# A nanobody at the helical face of a Bacteroidota RNA-binding protein

The target, an RNA-binding protein from Bacteroidota or possibly one domain of it: MSEFSMGDAMKNFLQKSRLKNGLKTAQLEDVWREIVGEVIAKYTDKIQIINQKLFIRTSNGPLKNELLYQRSQIIERINEKMGRDTITEVVIN

The starting binder, a nanobody of 115 residues: QLQLVESGGGLVQAGGSMRLSCAASRNIGSYVVGWHRQAPGKQRELVAKIFYDLTDYADSVKGRFTISRDNTKNTVYLQMNSLKVEDTAVYYCAAERLFSSFDYWGQGTQVTVSS

The two are predicted to dock like this:
């Protein structure tokens, strides 16, 4: 068992709080790029998690339609990378 | 299954232009389609990708190469301008669906740029 410190306890609490209160923008953007690839990531205007809902904004109509079609896969891949029950719904604007 | 056939390669002088075609055996409108190249003794590298009307390019070809598609012909093109000797390679077309672990590859077309 590794030595446990106040710094370690605070670090673990902060990491858990981030997961509980929604993902920070930079971490989510890296995961998004990994699951959809550079082209789609490049043309994603905004992505964020609020209350277990993944909000995706893009001005490109065909991309929007494809992401709508793929909602179940998006949920599966995000939760696989970031933890079970990270998101339950995808909203595309 | 899906078959991809590249064409349009050949010999061209440096500074010249050439257009490659990637013809698909069926509709590829929902596929991410890319051009890759492999020079002798080097690893295969991505050149350009297209998904619907969205494009992305390797830094080495930005401003010189343009990827495009004609959905009525199930064909993706690579327009190569201002060609350099360093562009000499076998060029491959590849297509994949989003979230698929399987992609389809053509057999390649040789592009040779002479000085």
């Amino acid at each position: 068992m590794s030595e446990f410190s106040m710094g370690d306890a605070m670090k673990n609490f902060l990491q858990k709080s981030r997961l509980k209160n929604g993902l920070k923008t930079a971490q989510l953007e890296d995961v998004w790029r990994e699951i959809v690839g550079e082209v789609i990531a490049k043309y994603t205007d905004k992505i964020q998690i609020i209350n277990q809902k993944l909000f995706i904004r893009t001005s490109n109509g065909p991309l929007k339609n494809e992401l709508l079609y793929q909602r179940s896969q998006i949920i599966e891949r995000i939760n696989e990378k970031m933890g079970r029950d990270t998101i339950t719904e995808v909203v595309i604007n | 299954q899906l078959q991809l056939v590249e064409s349009g390669g050949g010999l061209v002088q440096a500074g010249g232009s050439m257009r490659l075609s990637c013809a698909a055996s069926r509709n590829i409108g929902s596929y991410v389609v890319g051009w890759h190249r492999q020079a002798p003794g080097k690893q295969r590298e991505l050149v350009a990708k297209i998904f619907y009307d969205l494009t992305d390019y390797a830094d080495s070809v930005k401003g010189r190469f343009t990827i495009s598609r004609d959905n009525t012909k199930n064909t993706v093109y690579l327009q190569m301008n201002s060609l350099k000797v360093e562009d000499t390679a076998v060029y491959y077309c590849a297509a994949e669906r989003l979230f698929s672990s399987f992609d389809y590859w053509g057999q390649g077309t040789q592009v040779t740029v002479s000085s």

The site was largely helical and was met by two binder loops. From CDR3, Phe99 lay against target Ile35, Val36, Gln70, Gln73, Ile74 and Arg77, and Leu98 against target Val36 and Ile40. CDR2, from Phe51 to Asp56, covered target Val39, Ile40, Lys42, Tyr43, Asn60, Pro62, Leu63 and Glu66. Numbering is sequential along each chain and follows no antibody scheme.

All structures and binding effects described here came from computation, not measurement. Each round was compared with the parent sequence, the best design up to that point.

## The nonpolar contacts of CDR3 and CDR2

In round 1, the Phe99Ser binder was predicted to bind far more loosely than the parent sequence. Phenylalanine had spread its ring across the patch around target Ile35 and Ile74, while its backbone hydrogen-bonded to Arg77. The variant could not be placed reliably on the target, probably because a small polar serine cannot cover that surface.

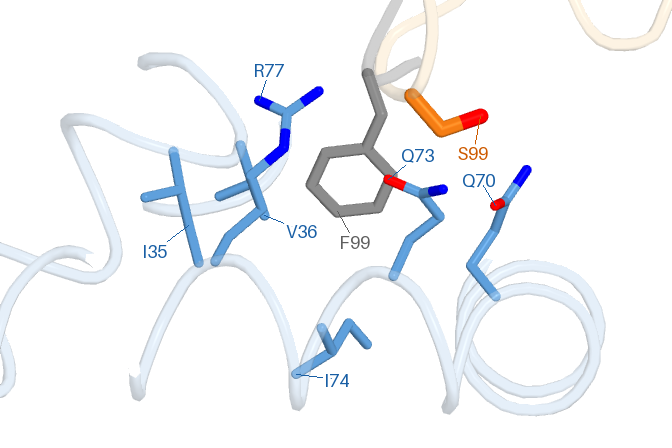
Phe99Ser, laid onto the parent's pose by target Ile35, Val36, Ile74 and Arg77, with the old side chain gray, the new one orange and target residues blue. The close-ups each come from a single predicted structure, whose polar contacts are dashed; the discussion ignores those that don't recur across predictions.

Following Leu54Thr in round 2, the complex showed severely impaired binding in the calculation. Leucine had rested among target Val39, Tyr43, Asn60 and Leu63, and no dependable arrangement emerged without it. Threonine is shorter, more polar and branched near the backbone, so it plausibly filled this space poorly.

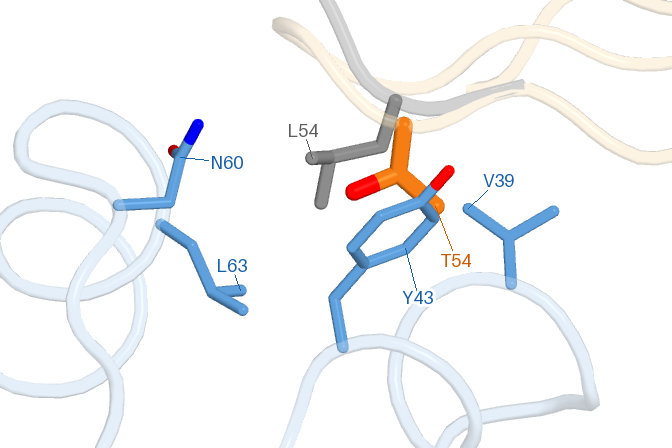
Leu54Thr, superimposed on the parent's pose beside target Val39, Tyr43, Asn60 and Leu63.

## CDR2 along the helix from target Glu38 to Tyr43

The Thr55Asp + Asp56Leu variant of round 3 was expected to bind more tightly, and it became the parent sequence. Position 55 kept its backbone hydrogen bond to target Lys42 and added backbone and side-chain bonds to Tyr43. Position 56 traded a salt bridge with Lys42 for packing against target Glu38 and Val39. Either change could have helped, and this round did not separate them.

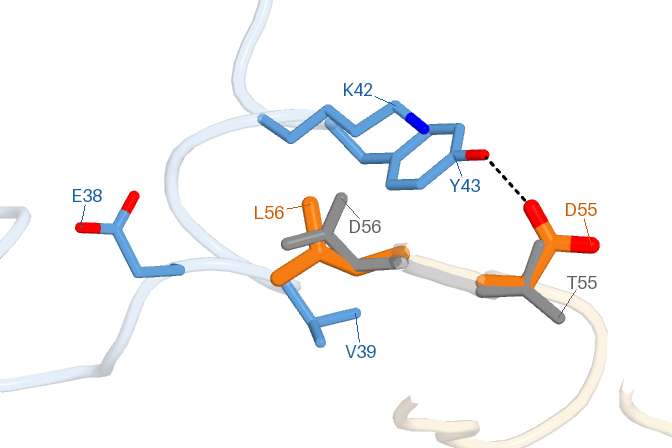
Thr55Asp + Asp56Leu with target Glu38, Val39, Lys42 and Tyr43.

## The surfaces around target Ile74 and Asn60

The predicted verdict on Phe99Leu in round 4 was detrimental. Leucine preserved the backbone bond to target Arg77 and still touched Ile35, Gln70, Gln73 and Ile74, but no longer packed against Val36 or Arg77. Hydrophobicity alone apparently could not replace the reach of the ring.

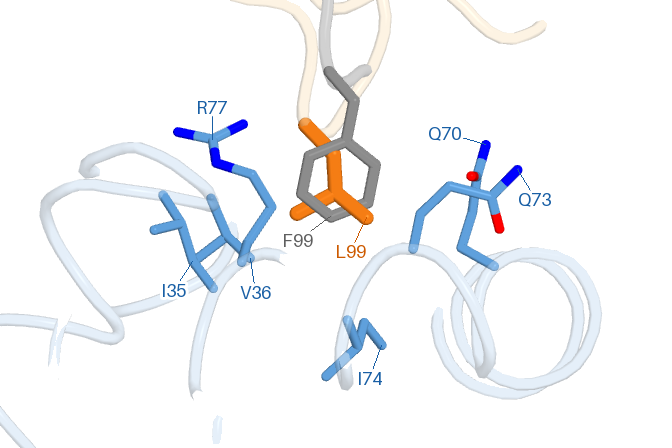
Phe99Leu among target Ile35, Val36, Gln70, Gln73, Ile74 and Arg77.

In short, the prediction for Leu54Tyr + Leu56Glu in round 5 was far worse. Leu54 had touched target Tyr43, Asn60 and Leu63, and Leu56 had touched Glu38 and Val39, but the variant found no convincing fit. Tyrosine may have crowded the first site, or glutamate may have been repelled by Glu38.

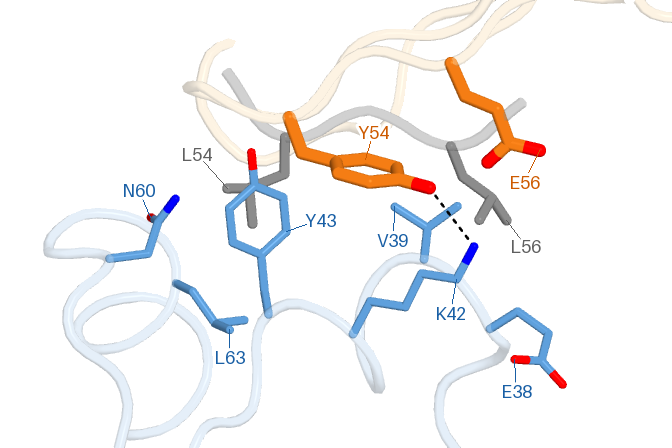
Leu54Tyr + Leu56Glu with target Glu38, Val39, Tyr43, Asn60 and Leu63.

With Asp53Glu in round 6, the binder was modelled as holding the target more loosely. Both acids hydrogen-bonded to target Asn60, so the contacts did not explain the loss. The longer, more flexible glutamate may have been costlier to hold in place.

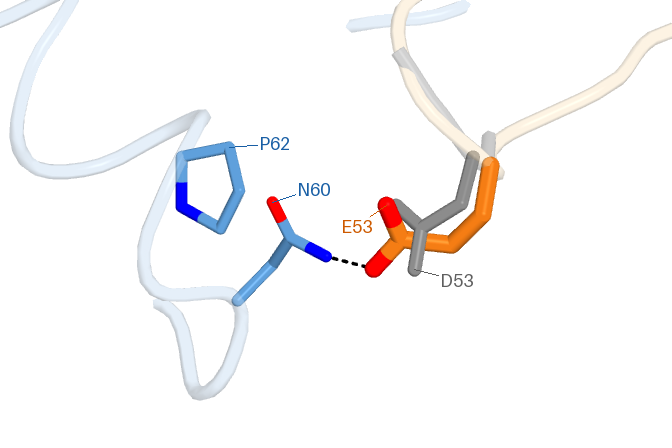
Asp53Glu beside target Asn60 and Pro62.

After Tyr52Arg + Phe99Ala in round 7, computed binding was greatly impaired, and the complex had no trustworthy geometry. Tyr52 had leaned on target Pro62 and hydrogen-bonded to Glu66, while Phe99 had covered the Ile74 patch. Losing the ring at 99 could have sufficed, as in round 1, so the effect of arginine remained unknown.

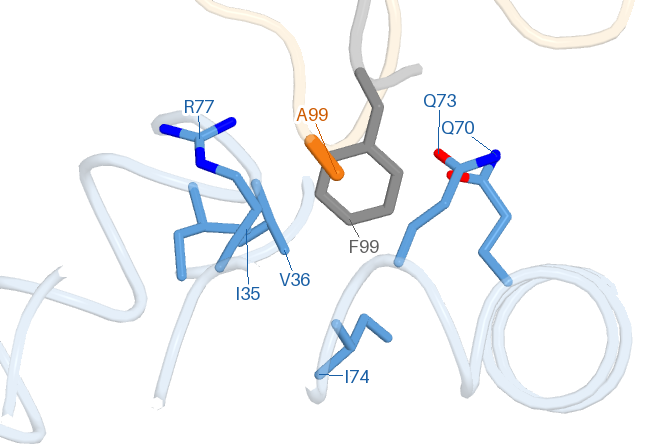
Phe99Ala facing target Ile35, Val36, Ile74 and Arg77.

Taken alone, Leu54Met in round 8 was expected to tighten binding, and it was carried forward. Methionine met the same target residues as leucine, Tyr43, Asn60 and Leu63, while binder Asp55 gained a salt bridge with target Lys42. An unbranched nonpolar chain may have settled more easily into the space and allowed its neighbour to adjust.

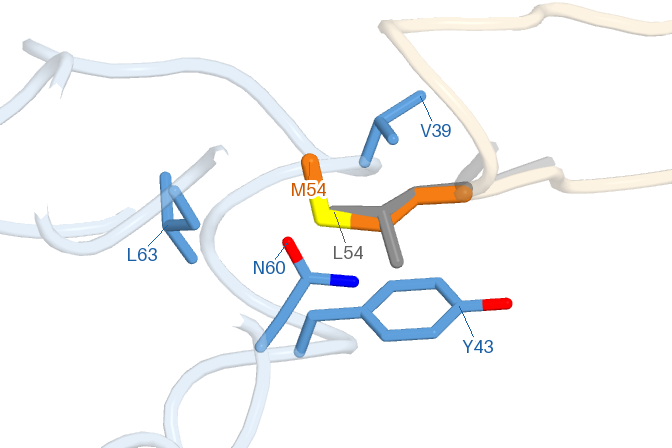
Leu54Met among target Val39, Tyr43, Asn60 and Leu63.

## CDR3 and its partner loop

For Ser101Tyr in round 9, the computed verdict was inconsequential, and serine stayed. Neither residue made lasting contact with the target. An added ring seemed to offer little where it had no surface to lie against.

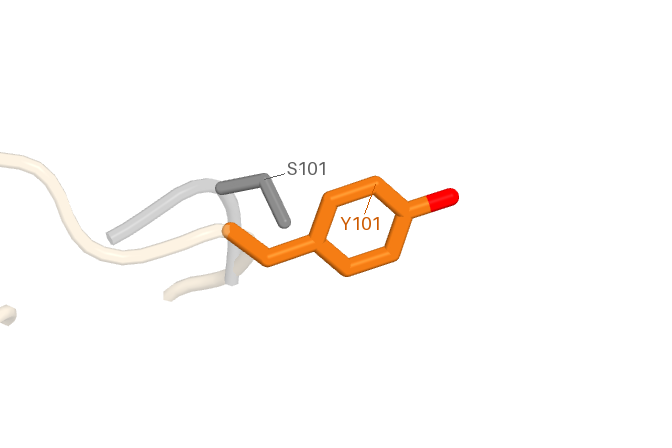
Ser101Tyr, with no target residue near enough to be drawn.

Asp53Glu + Phe99Leu, in round 10, was summed up by the prediction as much worse. The hydrogen bonds to target Asn60 and Arg77 survived, but position 99 lost its packing against Val36, Ile74 and Arg77. Binder Tyr52 also lost its bond to target Glu66, which binder Leu98 now touched. Each substitution had been unfavorable alone, and their costs appeared to accumulate.

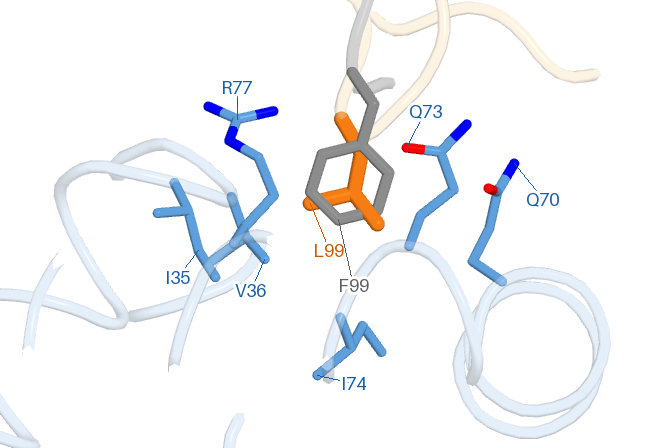
Phe99Leu with target Ile35, Val36, Gln70, Gln73, Ile74 and Arg77.

In round 11, Phe99Leu by itself, now on the Met54 parent sequence, was predicted to loosen binding. Leucine kept the backbone bond to target Arg77 but packed only against Ile35, Gln70 and Gln73, and binder Lys49 lost a contact with target Val39. The preference for phenylalanine thus held in both backgrounds.

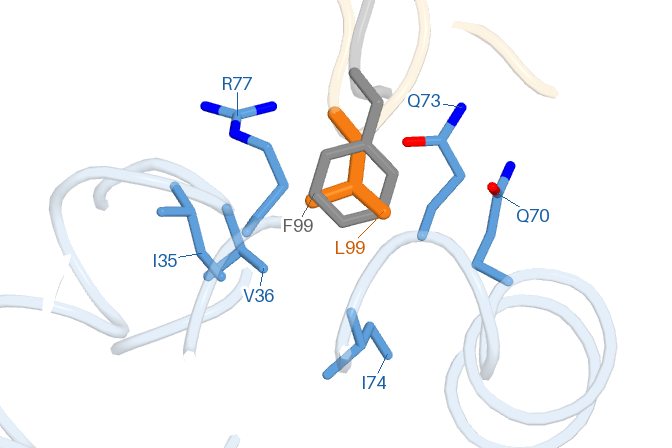
Phe99Leu beside target Ile35, Val36, Ile74 and Arg77.

## CDR1 at the margin

Following Val32Ile in round 12, the modelled complex showed improved binding, and Ile32 joined the parent sequence. Neither side chain touched the target consistently, so direct contacts did not account for the gain. The extra carbon might have supported the binding loops from within the nanobody, but that was conjecture.

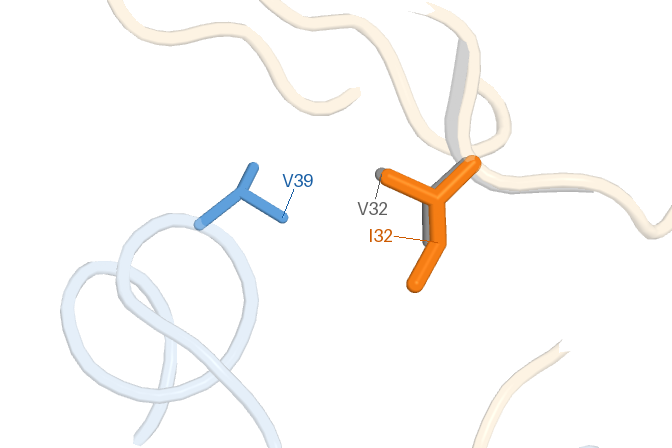
Val32Ile with target Val39.

## CDR2 between target Glu38 and Glu66

On its own, Phe51Tyr in round 13 was expected to bind about as tightly as the parent sequence, and it was not adopted. The ring stayed against target Ile40 but lost its contact with Glu66. That contact seemed dispensable while the nonpolar one remained.

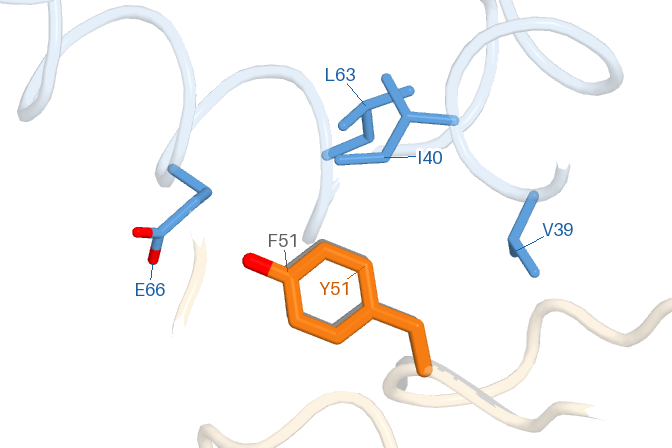
Phe51Tyr near target Val39, Ile40, Leu63 and Glu66.

The calculation judged Leu56Asp in round 14 inconsequential, and leucine was retained. The restored aspartate touched target Val39 and Lys42 and formed a salt bridge with the lysine, but also sat near the negative Glu38. Attraction and repulsion may have offset each other. This reversal hinted that the gain in round 3 owed more to position 55, although the background had since changed.

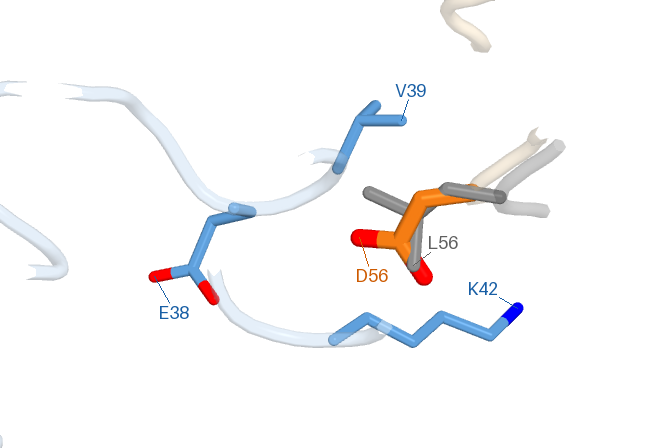
Leu56Asp beside target Glu38, Val39 and Lys42.

Put briefly, Asp53Tyr + Met54Phe in round 15 was computed to be far worse. The parent had offered target Asn60 a hydrogen bond from Asp53 and fitted Met54 against Tyr43, Asn60 and Leu63. The variant had no well-defined binding mode. Adjacent rings were perhaps too bulky here, though neither could be blamed individually.

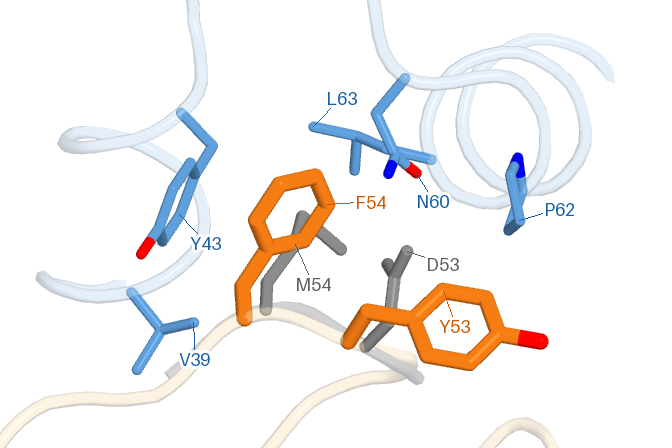
Asp53Tyr + Met54Phe with target Val39, Tyr43, Asn60, Pro62 and Leu63.

The Phe51Lys binder of round 16 was predicted to bind more loosely. Lysine formed a salt bridge with target Glu66 but gave up the contact with Ile40. Elsewhere, binder Met54 reached target Val39 and binder Leu98 reached Glu66. These additions apparently did not repay the lost nonpolar packing and the cost of drawing a charge out of water.

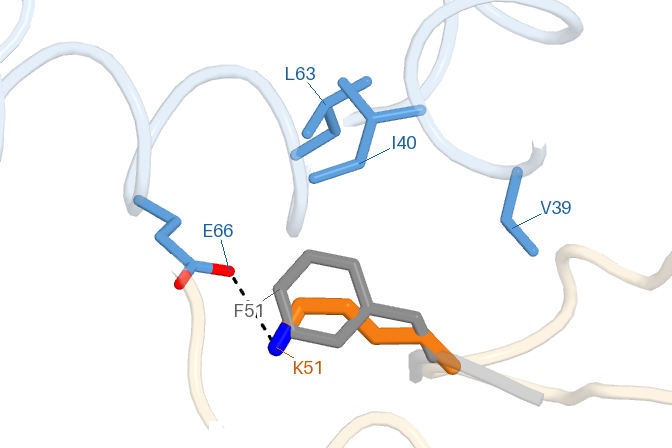
Phe51Lys near target Val39, Ile40, Leu63 and Glu66.

After Asp55Phe in round 17, the complex showed essentially unchanged predicted binding, and aspartate stayed. The salt bridge with target Lys42 disappeared, while the backbone hydrogen bonds to Lys42 and Tyr43 persisted. Position 55 therefore seemed to contribute chiefly through its main chain, which also cast doubt on the salt bridge as the source of the gain in round 8.

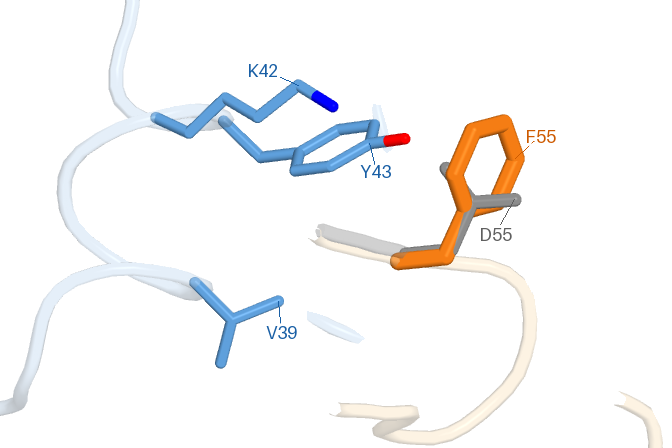
Asp55Phe beside target Val39, Lys42 and Tyr43.

Taken together, Met54Tyr + Leu56Trp in round 18 were expected to weaken binding greatly. Large rings replaced the side chains that had met target Tyr43, Asn60 and Leu63 at one spot and Glu38 and Val39 at the other, and no reliable complex resulted. Crowding at 54 would agree with rounds 5 and 15, but tryptophan could also have contributed.

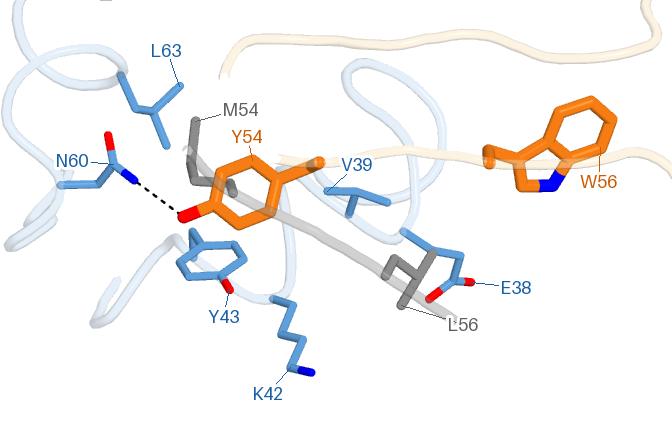
Met54Tyr + Leu56Trp with target Glu38, Val39, Tyr43, Asn60 and Leu63.

The predicted verdict on Phe51Met + Asp55Tyr in round 19 was neutral, and the parent sequence stood. Methionine maintained the contacts with target Ile40 and Glu66. Tyrosine kept the backbone bonds to target Lys42 and Tyr43, without the salt bridge. Unless opposing effects had cancelled, position 51 needed a nonpolar surface but not necessarily a ring.

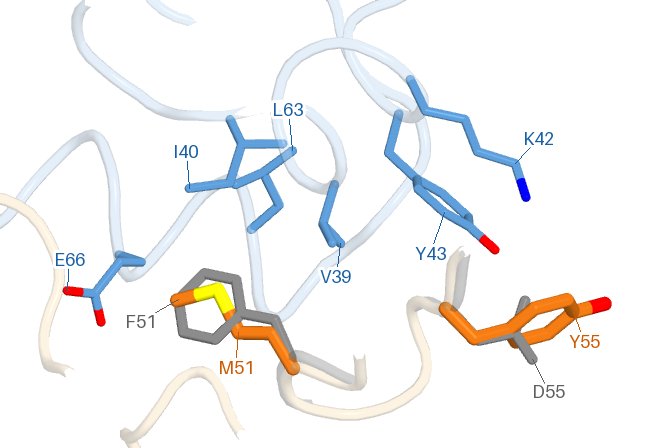
Phe51Met + Asp55Tyr with target Ile40, Lys42, Tyr43 and Glu66.

## The interface as a whole

The best design carried Val32Ile + Leu54Met + Thr55Asp + Asp56Leu. It was predicted to bind far better than the starting nanobody, with moderate confidence in the modelled interface.

Its sequence: QLQLVESGGGLVQAGGSMRLSCAASRNIGSYIVGWHRQAPGKQRELVAKIFYDMDLYADSVKGRFTISRDNTKNTVYLQMNSLKVEDTAVYYCAAERLFSSFDYWGQGTQVTVSS

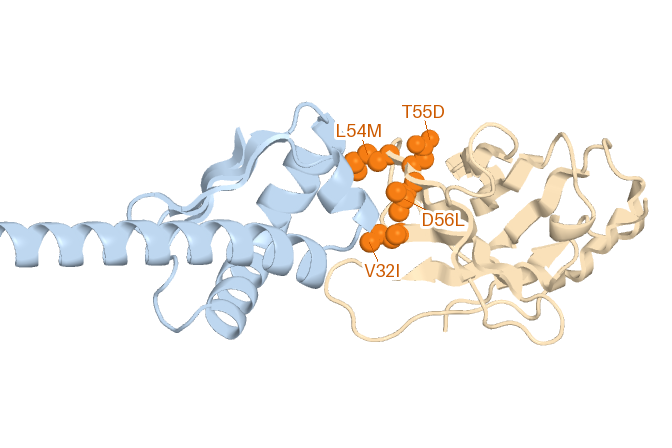
The whole final complex, with the target pale blue, the binder pale orange and the side chains that differ from the start as orange spheres.

The predictions favored a binder built on two nonpolar anchors. At position 99 they preferred phenylalanine, spanning the target patch around Ile35, Val36, Ile74 and Arg77, to every smaller residue tried. At 54 they preferred methionine, then leucine, against target Tyr43, Asn60 and Leu63. Around these anchors they favored an uncharged, hydrophobic side chain at 51 against target Ile40, aspartate over glutamate at 53 for target Asn60, and isoleucine over valine at 32. Binder Tyr52 and Leu98 also lined the interface, but neither was varied alone.

The remaining positions tested were more permissive. Position 55 accepted aspartate or an aromatic residue with its backbone bonds to target Lys42 and Tyr43 intact, 56 accepted leucine or aspartate, and 101 accepted serine or tyrosine. The predictions argued against shrinking either anchor and against exchanging the packing at 51 for a salt bridge. They also disfavored every variant with a ring at 54, although each of those carried a second substitution.